Recognition of a head-to-tail stopper protein by a nanobody

Target, the head-to-tail stopper: MLTNVSGKTEPLFTRDGRPGTDSYGEPTDRLEWDTDRVPLRRARLERGPSIVRELEGMTLAEDEAVLIVLRRWEPNPASVRVETDRDVWTLTSTPIVRVSLASGTHSVAKLKRLKVTS

Starting nanobody: QVQLVESGGGLVQAGGSLRLSCTASGRISDDYIFAWFRQAPGKEREFLATVIWGSGSTYYMDSVKGRFTISRDKGKNTVYLQMDSLKPEDTAVYYCTAFDIVEEDLLYWGQGTQVTVSS

Computed backbone of the complex, before any changes:
């Protein structure tokens, strides 16, 4: 298990998933995830445990995080993962898009850690 | 374990409406994500719409946005797909799926319900 004390600046990525299909075109019981991931730019991950002002003071557990994307970002939560160099996260909310006169449009989503990678 | 049963499919004229239901049996936690898919003969399965069981948040693919509405009723353990302004290209078998965040690689599938839209 890796611990990253500087995780606030780490690169972020997304990976898309699709329903799986066998060689006969029948659905499988699995999602199939893209082999390549895509950089998620202009975004930061706020890892728990913490209190997050962007979510009206919501408390985050250790396996929770808030993702803040500095644009309108509205992915299908069933078919996207958010990844770092050390862990994989899934959305537990659809992003809330907010508009501020001072900072413009941003999107906020709550995440749960799915697994740790090495 | 979750078992899913879809219903509400059938034959409808173009421009018509149908409401599909997906009733889940078993324990459903707030971490479940429900989705509707469809598959026409000779085509790949297509995501349509998603609802997060706990939050009720929804998502729609562009191909159905504005025509289809996904919703859930926790009291009935049921997810709905209201389909309006149906077109012949909406003809397919429609599937409800459920997925537990913890077991994200495993999808629970229903048996599917046929929707046929006549021109």
């Amino acid at each position: 298990m890796l611990t990253n004390v500087s995780g606030k600046t780490e690169p972020l990525f997304t990976r898309d998933g699709r329903p799986g299909t066998d060689s006969y075109g029948e659905p499988t019981d699995r999602l199939e995830w893209d082999t390549d991931r895509v950089p998620l730019r202009r975004a930061r991950l706020e890892r728990g445990p913490s209190i997050v002002r962007e979510l009206e003071g919501m408390t985050l557990a250790e396996d929770e995080a808030v993702l803040i994307v500095l644009r309108r970002w509205e992915p299908n939560p069933a078919s996207v993962r958010v990844e770092t160099d050390r862990d994989v996260w899934t959305l537990t909310s659809t992003p809330i898009v907010r508009v501020s006169l001072a900072s413009g449009t941003h999107s906020v989503a709550k995440l749960k850690r799915l697994k740790v990678t090495s | 374990q979750v078992q899913l049963v879809e219903s509400g499919g059938g034959l409808v004229q173009a421009g018509g409406s149908l409401r599909l239901s997906c009733t889940a049996s078993g324990r459903i936690s707030d971490d479940y994500i429900f989705a509707w898919f469809r598959q026409a003969p000779g085509k790949e399965r297509e995501f349509l719409a998603t609802v997060i069981w706990g939050s009720g948040s929804t998502y729609y693919m562009d191909s159905v946005k504005g025509r289809f509405t996904i919703s859930r009723d926790k009291g009935k353990n049921t997810v709905y797909l209201q389909m309006d302004s149906l077109k012949p290209e909406d003809t397919a078998v429609y599937y409800c799926t459920a997925f537990d965040i913890v077991e994200e690689d495993l999808l629970y599938w229903g048996q599917g319900t046929q929707v046929t839209v006549s021109s």

The site comprised target loops at residues 27–30, 74–78 and 92–94, together with strand residues including Pro19, Leu31, Trp33, Arg81, Thr90 and Lys112. The nanobody met it with its three complementarity-determining regions (CDRs) and part of its framework. Numbering is sequential along each chain and follows no antibody scheme.

All structures and binding outcomes here were predictions drawn from modeled interfaces, and none was measured. Each design was compared with the parent, the best design up to that point.

The design carrying L107V was predicted to underperform the parent. Leu107, in CDR3, had packed against target Arg30 and Leu31 while forming a main-chain hydrogen bond with target Asp29. The variant could not be placed reliably, but the shorter, β-branched valine may have fallen short of that surface.

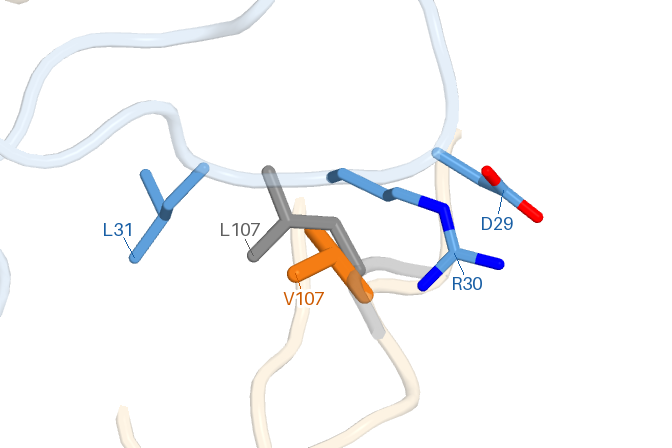
L107V laid onto the parent's pose near target Asp29, Arg30 and Leu31, with the old side chain gray, the new one orange and target residues blue. Only one of the repeated predictions is pictured each time, with dashes for its possible hydrogen bonds; the discussion ignores those that don't recur across predictions.

F99L+L107R seemed likely to hurt binding. Phe99 and Leu107, both in CDR3, had shared target Leu31, and no dependable pose emerged without them. The pair reduced the nonpolar cover of that leucine and brought a positive charge near target Arg30, either of which could have been costly.

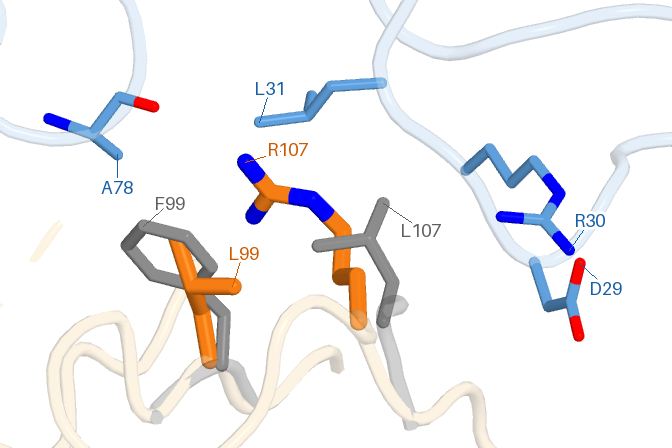
F99L+L107R laid onto the parent's pose near target Asp29, Arg30, Leu31 and Ala78.

With I52A+L107R, predicted binding was weaker and the pose uncertain. Ile52, in CDR2, had rested on target Pro77, Thr92 and Ser93, a patch that alanine would hardly fill. Because Arg107 was also present, the loss could not be assigned to either position.

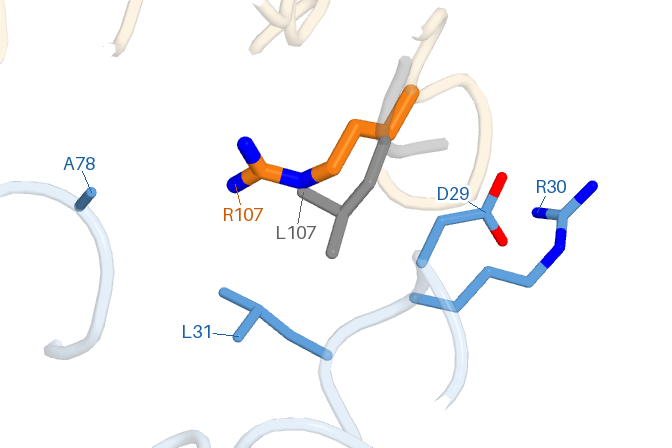
L107R beside target Asp29, Arg30, Leu31 and Ala78.

The T50N design was judged worse in predicted binding. Thr50, in CDR2, had hydrogen-bonded to target Asn76. Asparagine can also form such bonds, but its different shape may have fitted poorly, and modeling found no secure placement.

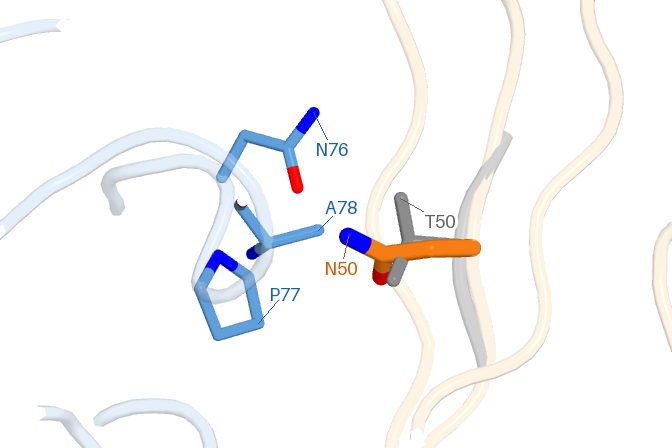
T50N laid onto the parent's pose near target Asn76, Pro77 and Ala78.

The nanobody bearing L106F also fell below the parent in predicted binding, with no clear pose. Leu106, in CDR3, had only grazed target Asp29 and Arg30, so the contacts did not explain the loss.

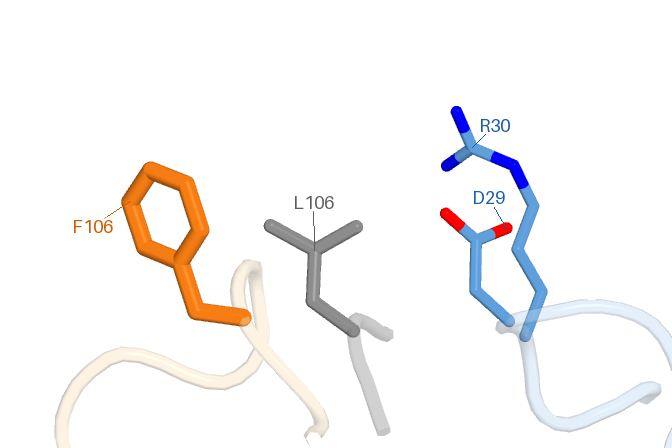
L106F laid onto the parent's pose near target Asp29 and Arg30.

I52F+F99M was predicted to help binding, and this design became the parent. Phe52 kept the isoleucine's contacts with target Pro77, Thr92 and Ser93 and also reached target Leu91, suggesting that a broad ring suited the patch. Met99 packed on target Leu31 as phenylalanine had.

The surroundings shifted too. Binder Ser57 gained a hydrogen bond to the main chain of target Thr94, and binder Leu107 added packing on target Asp29. Framework Phe47 moved from target Pro19 to Asn76, while binder Thr50 lost its bond to that asparagine. Neither replacement could be credited alone.

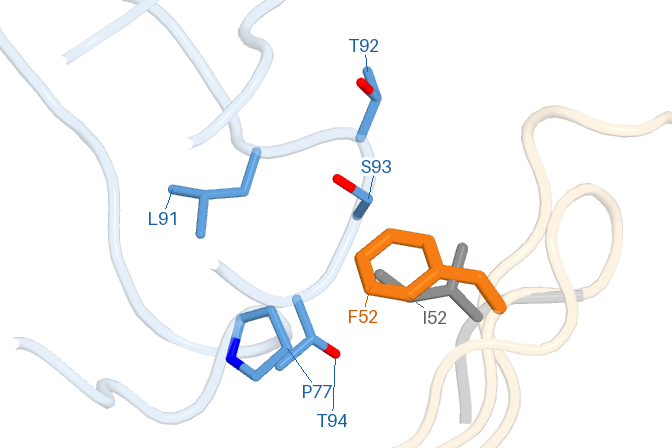
I52F beside target Pro77, Leu91, Thr92, Ser93 and Thr94.

For T50K+L107F, computed binding was far weaker and the placement unresolved. In the new parent, Thr50 lay against target Pro77, and Leu107 against target Pro19, Asp29 and Leu31. A long, charged lysine and a rigid ring might each have crowded these positions.

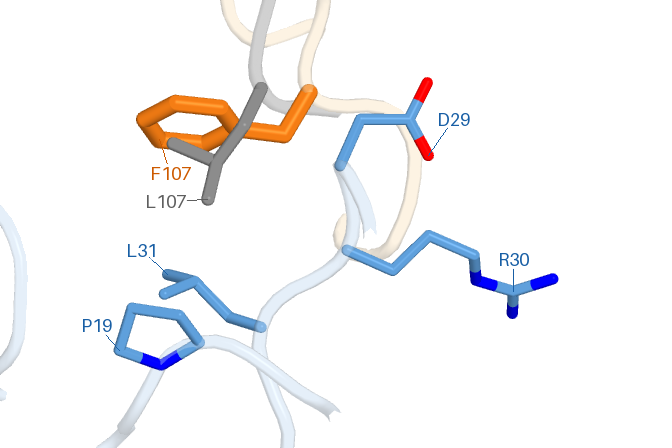
L107F beside target Pro19, Asp29, Arg30 and Leu31.

F52Q+V102P was rated far worse in predicted binding and yielded no trustworthy pose. Glutamine put a polar amide where the ring had covered target Pro77 and residues 91–93. Proline replaced a CDR3 valine that had packed on target Lys112, and it may also have constrained the loop.

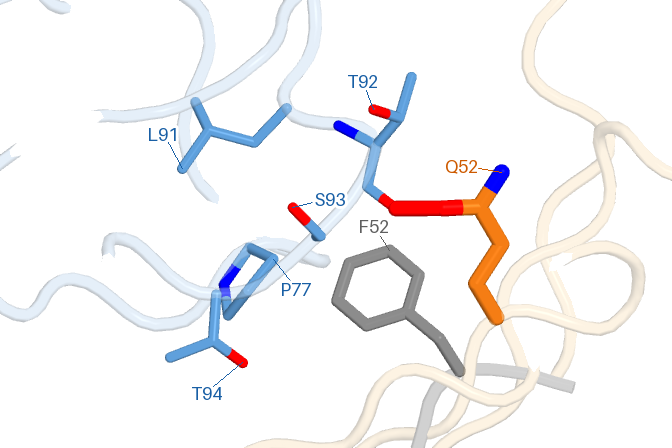
F52Q beside target Pro77, Leu91, Thr92, Ser93 and Thr94.

The design with T58N+L107F was expected to bind less well than the parent. Thr58, in CDR2, had formed a main-chain hydrogen bond to target Thr94, whereas Asn58 merely brushed it. Phe107 kept the main-chain bond with target Asp29 and packed on target residues 29–31, but no longer met target Pro19. The ring could thus be accommodated, and either lost contact might have mattered.

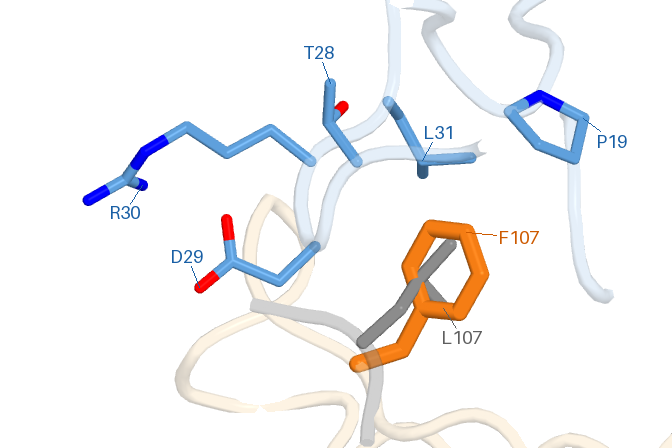
L107F beside target Pro19, Thr28, Asp29, Arg30 and Leu31.

T58D+Y59R appeared to hurt predicted binding severely, leaving the pose in doubt. Tyr59, in CDR2, had lain along target Pro75, Asn76 and Pro77. Aromatic rings pack well against proline, so arginine was plausibly a poor substitute, although placing a charge at the residue that had bonded to target Thr94 may have contributed.

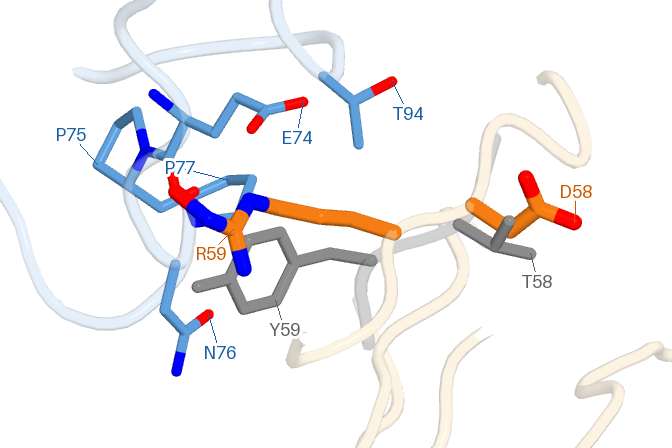
T58D+Y59R beside target Glu74, Pro75, Asn76, Pro77 and Thr94.

With F52A+E104G, modeled binding dropped sharply and no convincing complex formed. Alanine gave up the ring that had spanned target Pro77 and residues 91–93. Glu104, in CDR3, had only skimmed target Arg30, but glycine removed its charge and could have loosened the loop.

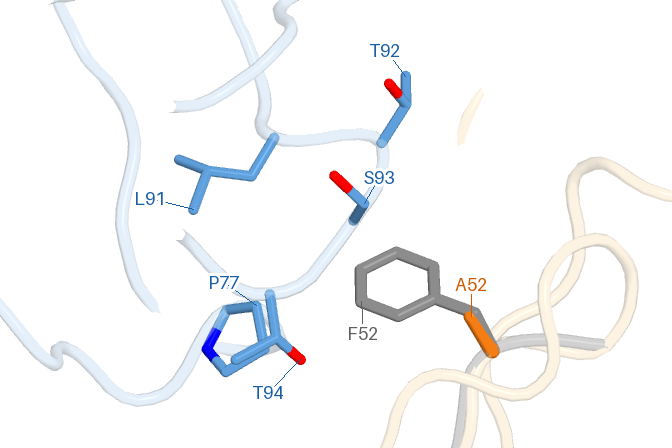
F52A laid onto the parent's pose near target Pro77, Leu91, Thr92, Ser93 and Thr94.

The D100N design was judged better in predicted binding and was carried forward. Neither aspartate nor asparagine at this CDR3 position touched the target consistently, so contacts offered no explanation. Removing the charge may have acted indirectly, through loop conformation or electrostatics.

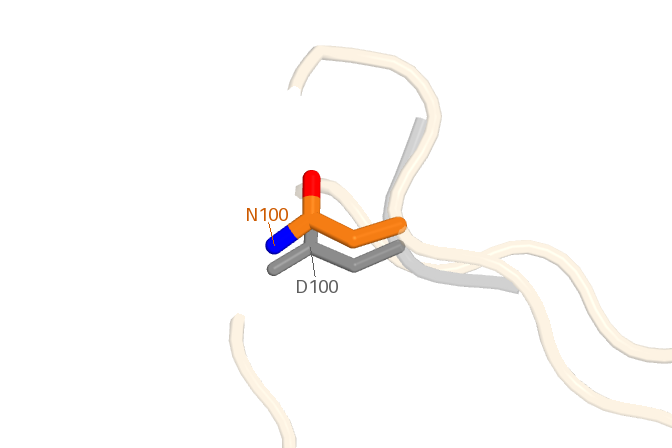
D100N, with no target residue close enough to be drawn.

The nanobody carrying Y59I+D105S was predicted to underperform the parent by a wide margin, and its pose was unreliable. Asp105, in CDR3, had formed a salt bridge with target Arg81, a hydrogen bond with target Trp33 and a main-chain bond with target Leu31. Serine lacked the charge for that bridge, while isoleucine offered no flat face to target residues 75–77.

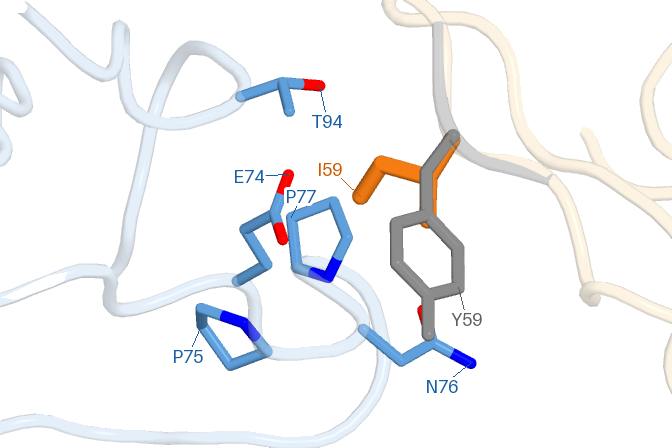
Y59I laid onto the parent's pose near target Glu74, Pro75, Asn76, Pro77 and Thr94.

F52S+I101S seemed likely to hurt binding greatly, and the design could not be positioned with confidence. Ile101, in CDR3, had packed on target Thr90 and Thr92, adjoining the patch under Phe52. Small polar serines probably left much of this shared surface uncovered.

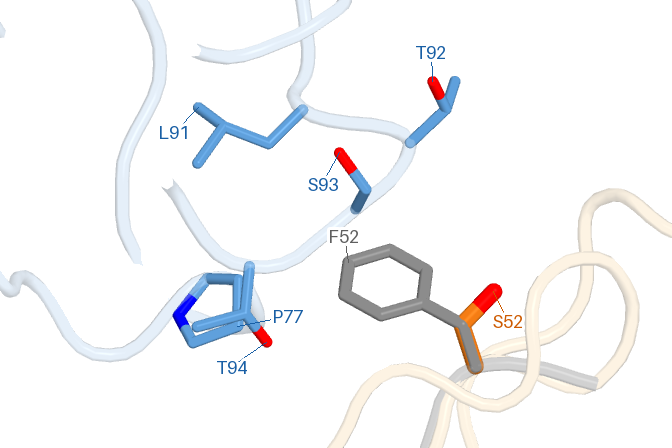
F52S laid onto the parent's pose near target Pro77, Leu91, Thr92, Ser93 and Thr94.

With S55A+M99R, predicted binding was far stronger, and the design became the parent. In CDR2, Ser55 had made only glancing contact with target Thr92 and Ser93, whereas Ala55 packed on target Ser93. Met99 had packed on target Leu31 and Ala78. Arg99 retained the leucine contact and hydrogen-bonded to the alanine's main chain, suggesting that its aliphatic stem and polar tip were both useful. Binder Thr50 and Ser57 also gained packing on target Ala78 and Thr94, respectively. The shares of the two replacements were not separated.

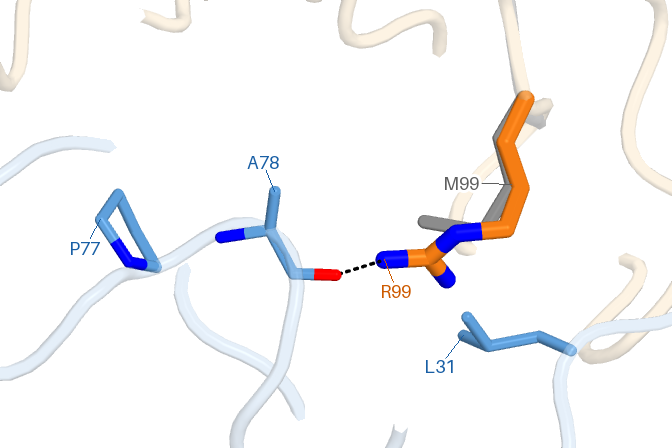
M99R beside target Leu31, Pro77 and Ala78.

The Y59F+R99S design was assessed as far worse in predicted binding. Phe59 preserved the tyrosine's packing on target residues 75–77, but Ser99 made no lasting contact, forfeiting both target Leu31 and the bond to target Ala78. Binder Thr50 also lost that alanine, though CDR1 Ile33 gained target Pro77. Position 99 was the likelier cause, but it was not tested alone.

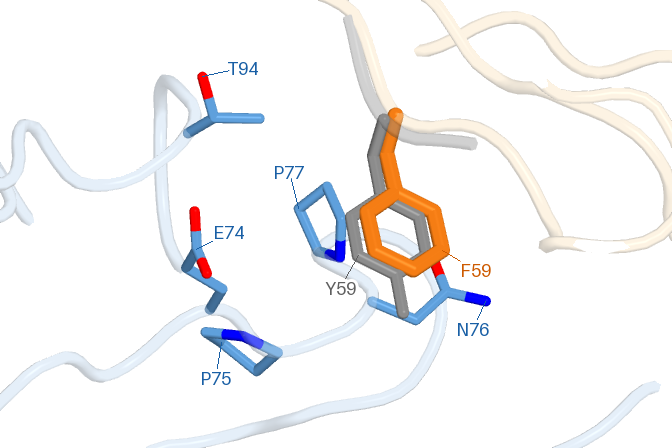
Y59F beside target Glu74, Pro75, Asn76, Pro77 and Thr94.

The best design overall carried I52F+S55A+F99R+D100N relative to the start. It was predicted to bind far better than the starting nanobody, and its interface was modeled with confidence.

Final nanobody: QVQLVESGGGLVQAGGSLRLSCTASGRISDDYIFAWFRQAPGKEREFLATVFWGAGSTYYMDSVKGRFTISRDKGKNTVYLQMDSLKPEDTAVYYCTARNIVEEDLLYWGQGTQVTVSS

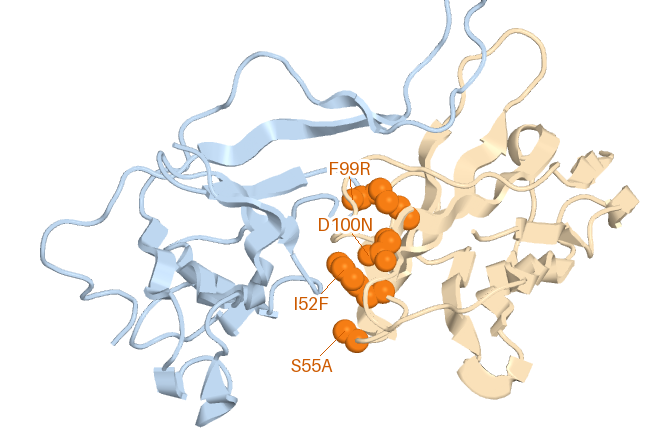
The final complex, with the target pale blue, the binder pale orange and side chains differing from the start as orange spheres.

The predictions favored aromatic residues in CDR2, with phenylalanine at 52 over target Pro77 and residues 91–94, and a ring at 59 along target residues 75–77. Nearby they favored threonine at 50 and alanine at 55. In CDR3 they favored arginine at 99, long enough to pack on target Leu31 and bond to target Ala78, neutral asparagine at 100, and isoleucine at 101 over target Thr90 and Thr92. Asp105 and Leu107 held target residues 29–33 through side-chain contacts and main-chain bonds. Unchanged binder residues completed the modeled interface: Asp31 and Glu104 paired with target Lys112 and Lys115, and framework Phe37, Arg45 and Trp109 covered target Pro19 or Pro27.

The predictions disfavored valine at 107, asparagine at 50 and phenylalanine at 106, each tested alone. On the weaker evidence of paired replacements, they also argued against small or polar residues at 52, loss of the ring at 59, serine at 99, 101 or 105, and arginine or phenylalanine at 107.